Target, a polymerase beta nucleotidyltransferase domain-containing protein from Candidatus Collierbacteria: MKIPNHALFEHIRTKYHLSLILLHGSQVTGLLHDKSDIDIAVLSSDQDGKIQIGSLMTDLTEIFENNHIDITNLNHADPLLLKTVTSSAQLLSGSKSDFDNLQNYAFHTYNDYLPYLHYEANFVRSIL

Starting minibinder: MSPALRKALRSFAEKWYDSMKDSMPPEMQRAFEKAIDIIADGDFDADSVLEKVREDYPDMYYNAIFRALIPRLVPLVRAFVARWLREN

Predicted structure:
Amino acid sequence: MKIPNHALFEHIRTKYHLSLILLHGSQVTGLLHDKSDIDIAVLSSDQDGKIQIGSLMTDLTEIFENNHIDITNLNHADPLLLKTVTSSAQLLSGSKSDFDNLQNYAFHTYNDYLPYLHYEANFVRSIL
Amino acid sequence: MSPALRKALRSFAEKWYDSMKDSMPPEMQRAFEKAIDIIADGDFDADSVLEKVREDYPDMYYNAIFRALIPRLVPLVRAFVARWLREN
């Protein structure tokens, strides 16, 4: 897939009040199949800000000339999703510093999350 | 909620926290206690539970680990209550 012009993503980032626009999934890992989606992840600058997903989808469809786009909102993403996306993502728009900070947060949050999953599994067994 | 069920839910919560207590901050533990009571008291989905917890624990509402664990806790608490009611 050919990556569209950087300026188009900068416009989108400003329009939707995003701090980051990332490409992830099969388009980055190279594990493509016939119906592979273009996996886009976004992070809002406003923690409680709502992202207009419908209009964002329309704009991205036009930019990519492809209607197989999946948009993930990284605000409130669970630790596994956050780690999975950020570990293989390519920065389309936003500062390198913000991207590095998100990757560090995702890594540490995921590592802190794993013990809770292990304790949960043991707990479930203890009450069965 | 009956006093006997409330006591059983506190024992449930204590066993869950004992499994995790070295890694769980005290505010997170208190927020989970509120969440367990909310889940036991009604048929609330995870998003509704999170919104109700936000009233007393706004920092936990934004905590990625807390948010991820609430959907997993809902069915566990419901199963516990259902079993307790059948047995008592």

Every structure and binding outcome here is a prediction drawn from a modelled interface, not a measurement.

## Step 1: M28K

The binder's M28, in helix 2, only grazes target Y116. With M28K present, the binder's hold is predicted to loosen. The lysine finds no stable partner, and binder R54 and Y62 lose their salt bridge and hydrogen bond to target D48. Those distant losses have no obvious local cause. The starting design remains the current lead.

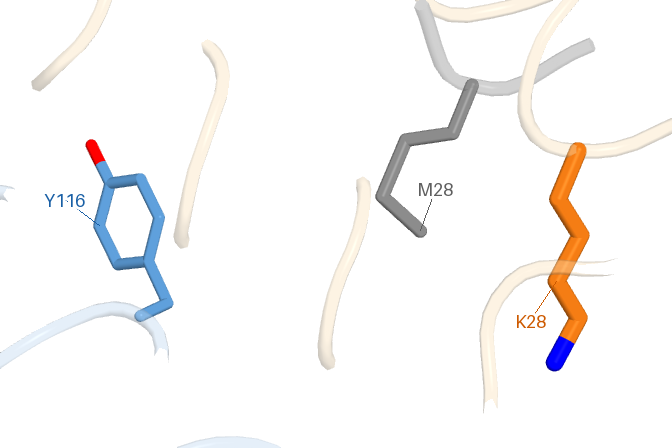
M28K near target Y116, with the old side chain in gray, the new one in orange and target residues in blue. In every panel, a dashed line is a polar contact in that particular model; the text goes by what most predictions agree on, which may be fewer bonds.

## Step 2: M28L

M28L replaces the same methionine, at the edge of target Y116, with a branched hydrophobic residue. Under this variant, the modelled interaction is disfavoured, and no reliable bound arrangement emerges. Since both lysine and leucine fare worse, methionine's flexible, nonpolar shape may matter for the binder's own packing.

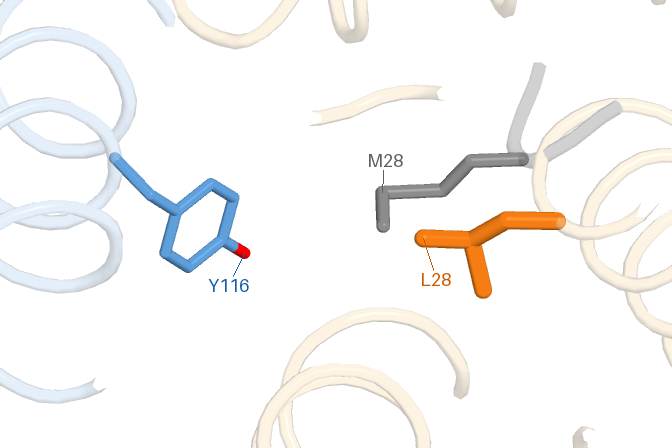
M28L and target Y116.

## Step 3: A64P

A64, in binder helix 5, lightly brushes target A77, P79, Y105 and T109. Carrying A64P, the binder improves in predicted binding and becomes the current lead. The proline packs against target T109. Its ring probably fills a little more space, and proline is often tolerated at the start of a helix, where it can stiffen the backbone.

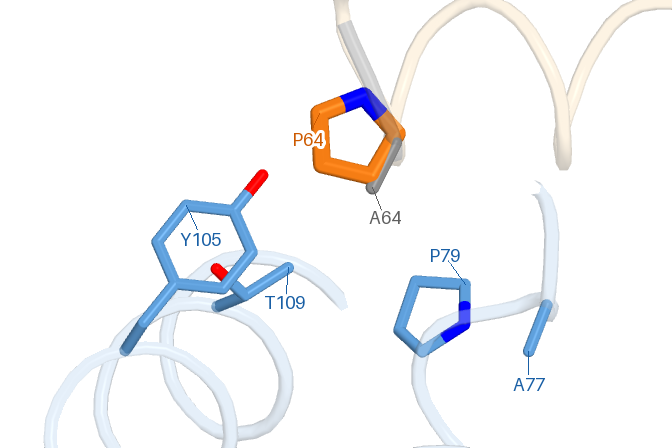
A64P with target A77, P79, Y105 and T109.

## Step 4: W16F

W16F shrinks a helix 1 aromatic that rests on target F123. The computed call is no real difference. Phenylalanine keeps the contact, and binder S19 now packs on F123 too, so the smaller ring seems sufficient. The current lead retains W16.

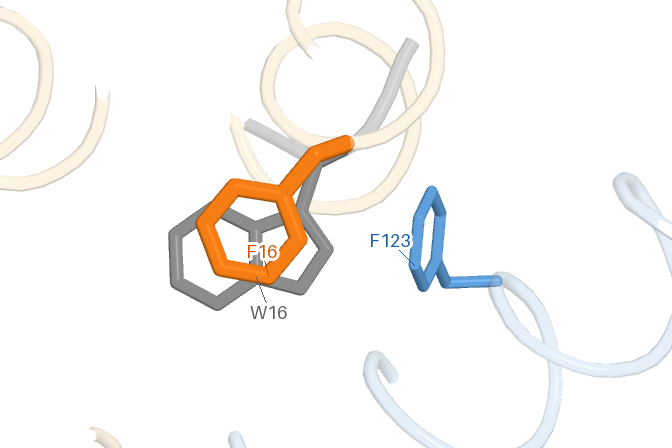
W16F against target F123.

## Step 5: S19Q, Y62R and L76H

Binder S19 skims target Y119 and F123. Y62, in helix 4, packs on target Q47 and hydrogen-bonds to D48, while L76, in helix 5, lies against target F123 and V124. The triple variant gains a great deal of predicted affinity, and all three mutations join A64P in the current lead.

Q19 packs on F123, and the binder's new H76 hydrogen-bonds to target E120. R62 packs on and hydrogen-bonds to Q47 and forms a salt bridge with D48, a natural match for that acidic loop. Binder S23 also gains a hydrogen bond to target Y119, and E51 a salt bridge to target K50. This step alone cannot divide the credit.

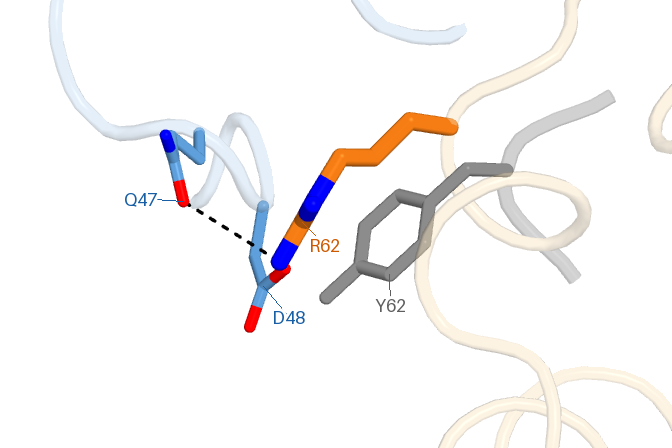
Y62R with target Q47 and D48.

## Step 6: W16M, M24L and R72E

Binder W16 touches target F123, and the loop residue M24 touches Y116. R72, in helix 5, packs on target L117 and E120 and forms a salt bridge with the latter. Due to these mutations, the predicted interaction is severely undermined, leaving no trustworthy bound model. Putting a negative charge opposite E120 is a plausible cause, though the other two changes may contribute.

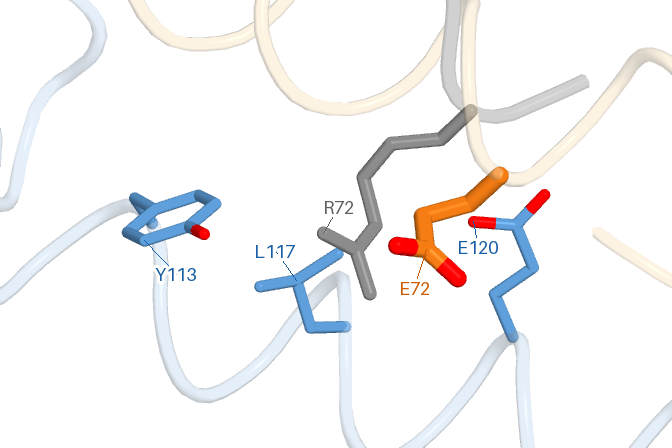
R72E with target Y113, L117 and E120.

## Step 7: E51T, R67F and A68F

E51, in binder helix 3, pairs with target K50. In helix 5, R67 rests on target H76, and A68 on D78 and Y113. With all three replaced, the hold is expected to loosen sharply.

F68 spreads across target A77, D78, P79 and Y113, but T51 and F67 have no lasting contacts, and binder R54 loses its salt bridge to D48. Extra hydrophobic contact apparently fails to make up for those losses, or the bulky ring may itself displace the binder.

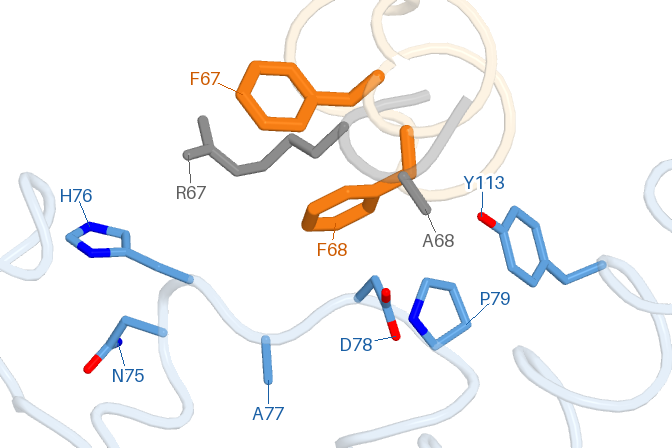
A68F and R67F with target H76, A77, D78, P79 and Y113.

## Step 8: Q19S

Q19S restores the original serine where the binder's glutamine packs on target F123. Under this reversion, the predicted interaction is disfavoured. Serine still touches F123, but binder M24 loses target Y116. The longer glutamine may seat helix 1 better, which suggests it contributes to the gain in step 5.

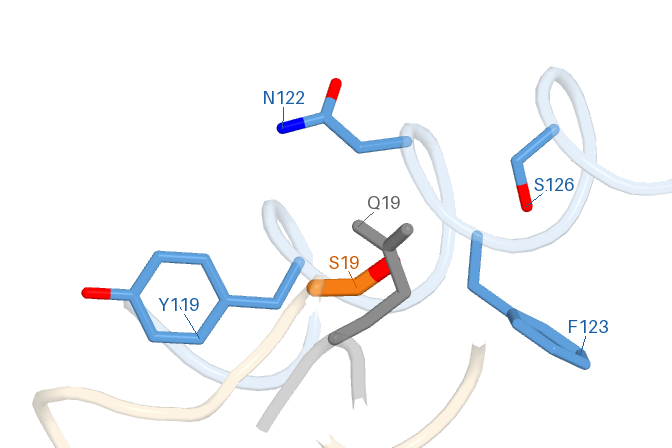
Q19S with target Y119, N122, F123 and S126.

## Step 9: K15T

K15, in binder helix 1, makes only glancing contact with target F123. Carrying K15T, the binder is greatly impaired in predicted binding relative to the current lead. Threonine does pack on F123, yet binder S23 loses target Y119 and M20 loses E120. A beta-branched residue, less suited to helices, may disturb helix 1, but the contacts do not fully explain so large a drop.

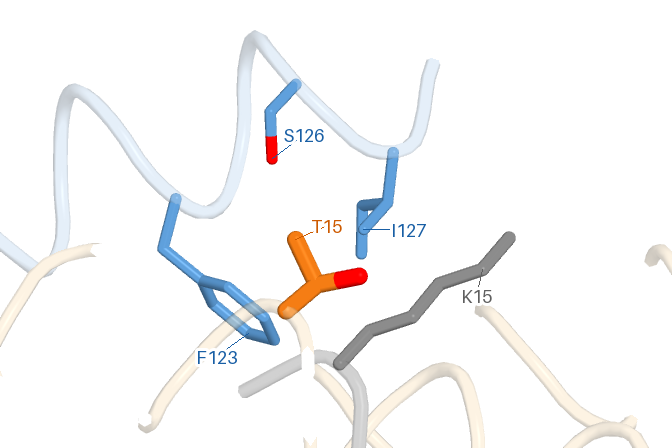
K15T with target F123, S126 and I127.

## Step 10: I65M

I65M alters a helix 5 residue nestled among target T109, D112, Y113 and Y116. The computed call is much worse, with no dependable placement of the binder. Hydrophobicity alone seems insufficient here: the site probably suits isoleucine's compact, branched shape better than a long, flexible chain.

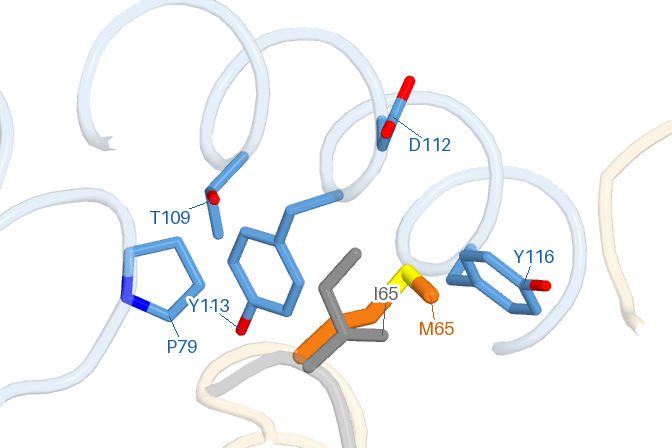
I65M with target T109, D112, Y113 and Y116.

## Step 11: F12Y, E51A and R62M

F12, in binder helix 1, packs on target F123 and I127. E51 pairs with target K50, and R62 engages Q47 and D48. This variant loses much of its predicted affinity.

Y12 keeps only I127, A51 has no steady partner, and M62 scarcely reaches Q47. Binder R54 also lets go of D48. Losing the salt bridges to this loop is a likely factor, though the tyrosine's effect cannot be separated out.

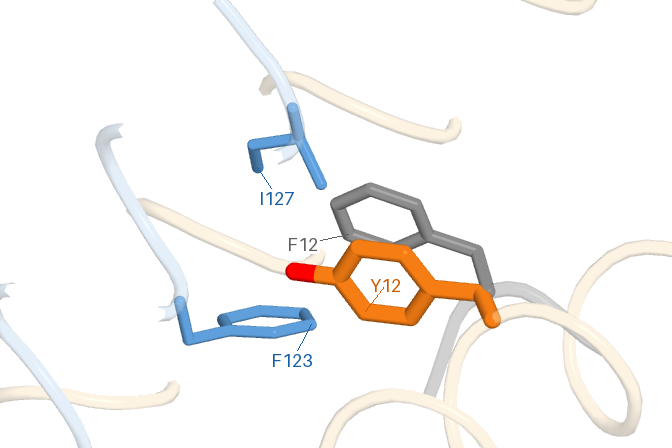
F12Y with target F123 and I127, the old binder overlaid on the new pose.

## Step 12: F12K

F12K puts a charge in place of the ring that covers target F123 and I127. Due to this mutation, the modelled interaction is badly undermined. Lysine touches target S126 and I127 and hydrogen-bonds to the S126 backbone, but leaves F123, as does binder Q19. Both replacements tried for F12 give up F123, suggesting that a plain aromatic ring fits this hydrophobic patch best.

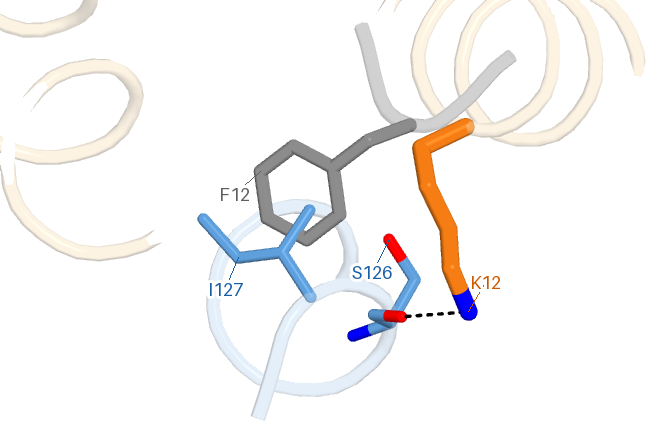
F12K with target S126 and I127, the old binder overlaid on the new pose.

## Step 13: R67T

Binder R67 lies against target H76. Provided R67T is present, the hold is predicted to loosen. Threonine makes no steady contact, and the salt bridges from binder E51 and R54 to target K50 and D48 disappear. As with R67F in step 7, arginine's reach may be what helps hold this side of the binder against the target's loops.

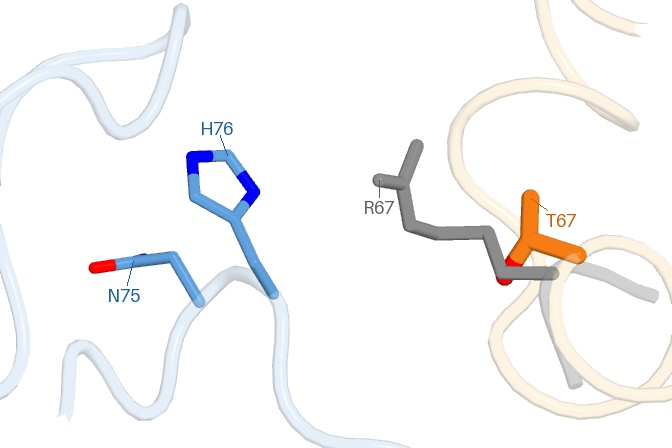
R67T with target N75 and H76.

## Step 14: M20V, M24V and R62Q

M20, in binder helix 1, spans target Y116, Y119 and E120. M24 touches Y116, and R62 bonds to target Q47 and D48. Under the combined variant, the predicted interaction is strongly disfavoured.

Both valines keep their tyrosine contacts, but V20 misses E120 and binder S23 loses both tyrosines. Q62 only brushes Q47. Shorter side chains and the missing charge could both be responsible.

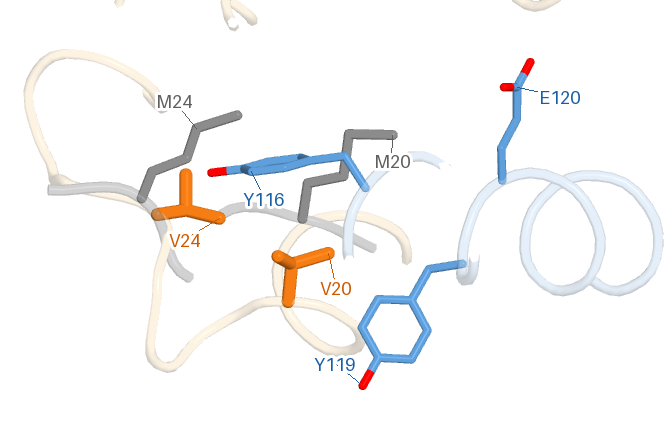
M20V and M24V with target Y116, Y119 and E120.

## Step 15: M20F

M20F places a rigid ring where the binder's methionine meets target Y116, Y119 and E120. Carrying it, the binder is impaired in predicted binding. Like valine, phenylalanine keeps the tyrosines but misses E120, and binder S23 again loses its packing on both and its hydrogen bond to Y119. Methionine's flexibility probably lets it fit this surface while leaving S23 in place.

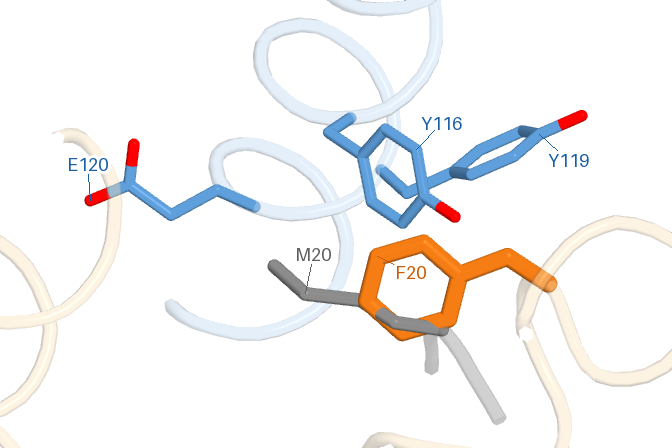
M20F with target Y116, Y119 and E120.

## Step 16: R62L

R62L removes the binder arginine that hydrogen-bonds to target Q47 and forms a salt bridge with D48. The computed call is far worse. Leucine packs on D48 but can make neither polar bond. This mutation isolates position 62 and, in line with the methionine and glutamine variants, points to the value of a long, positively charged side chain.

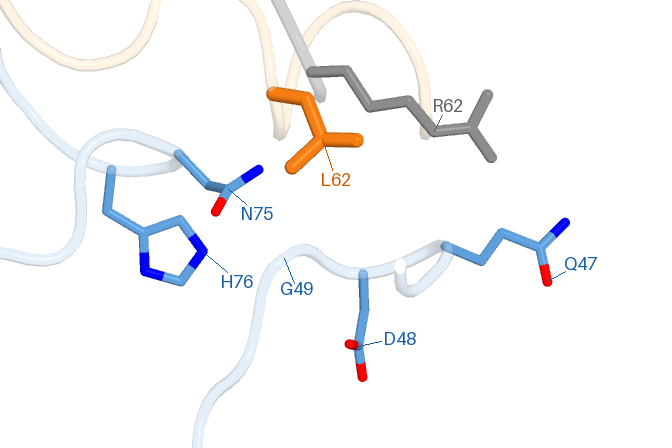
R62L with target Q47, D48, G49, N75 and H76.

## Step 17: K15Y, Y61N and R67Q

Binder K15 grazes target F123, Y61 in helix 4 packs on target D48, and R67 rests on target H76. The variant suffers a large loss of predicted affinity, and its bound position is too uncertain to read contacts from. Positions 15 and 67 are each sensitive on their own, so the effect of Y61N remains unknown.

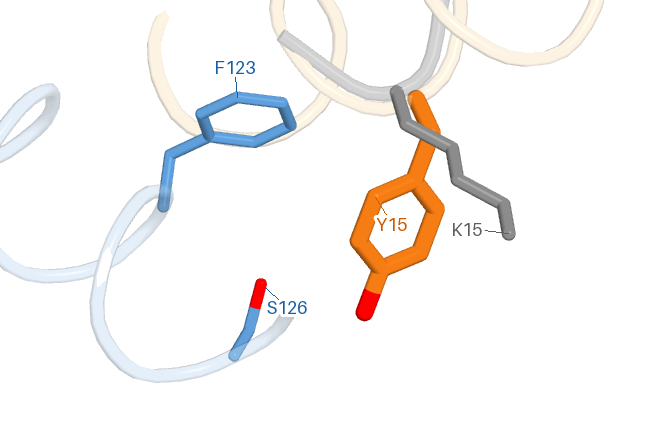
K15Y with target F123 and S126, the variant overlaid on the earlier design's pose.

## What the target wants

The best design is the lead from step 5, carrying S19Q, Y62R, A64P and L76H. It has a confidently modelled interface and is predicted to bind far better than the start.

Final sequence: MSPALRKALRSFAEKWYDQMKDSMPPEMQRAFEKAIDIIADGDFDADSVLEKVREDYPDMYRNPIFRALIPRLVPHVRAFVARWLREN

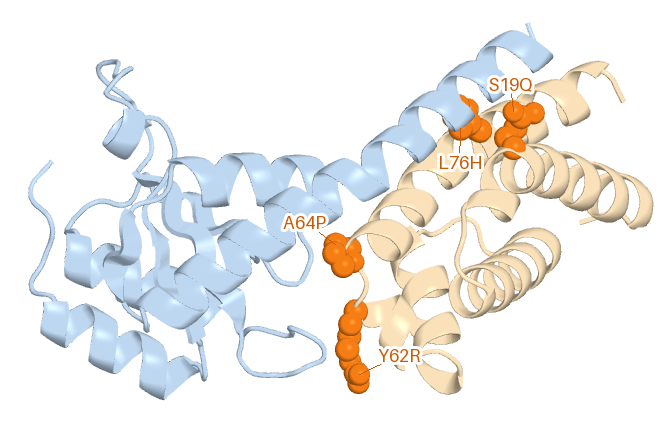
The final complex, with the target in pale blue, the binder in pale orange and side chains that differ from the start as orange spheres.

Along the target's helical face, the predictions favour closely fitted side chains. Binder P64 meets target P79, Y105 and T109, and the branched I65 sits between T109, D112, Y113 and Y116. Flexible M20 and small, polar S23 suit target Y116 and Y119. Target F123 takes phenylalanine at binder position 12, either tryptophan or phenylalanine at 16, and glutamine over serine at 19.

At the polar sites, they favour complementary partners, most clearly binder R62 for target Q47 and D48, along with the long R67 against target H76. Binder R72 and H76 at target E120, and E51 at target K50, also fit this picture, though none is tested alone.

The predictions argue against removing those arginines, putting a charge at position 12, or assuming that hydrophobic residues are interchangeable at 20 and 65. Binder K15 and M28 are also best kept, since their replacements lower predicted binding despite how little either touches the target.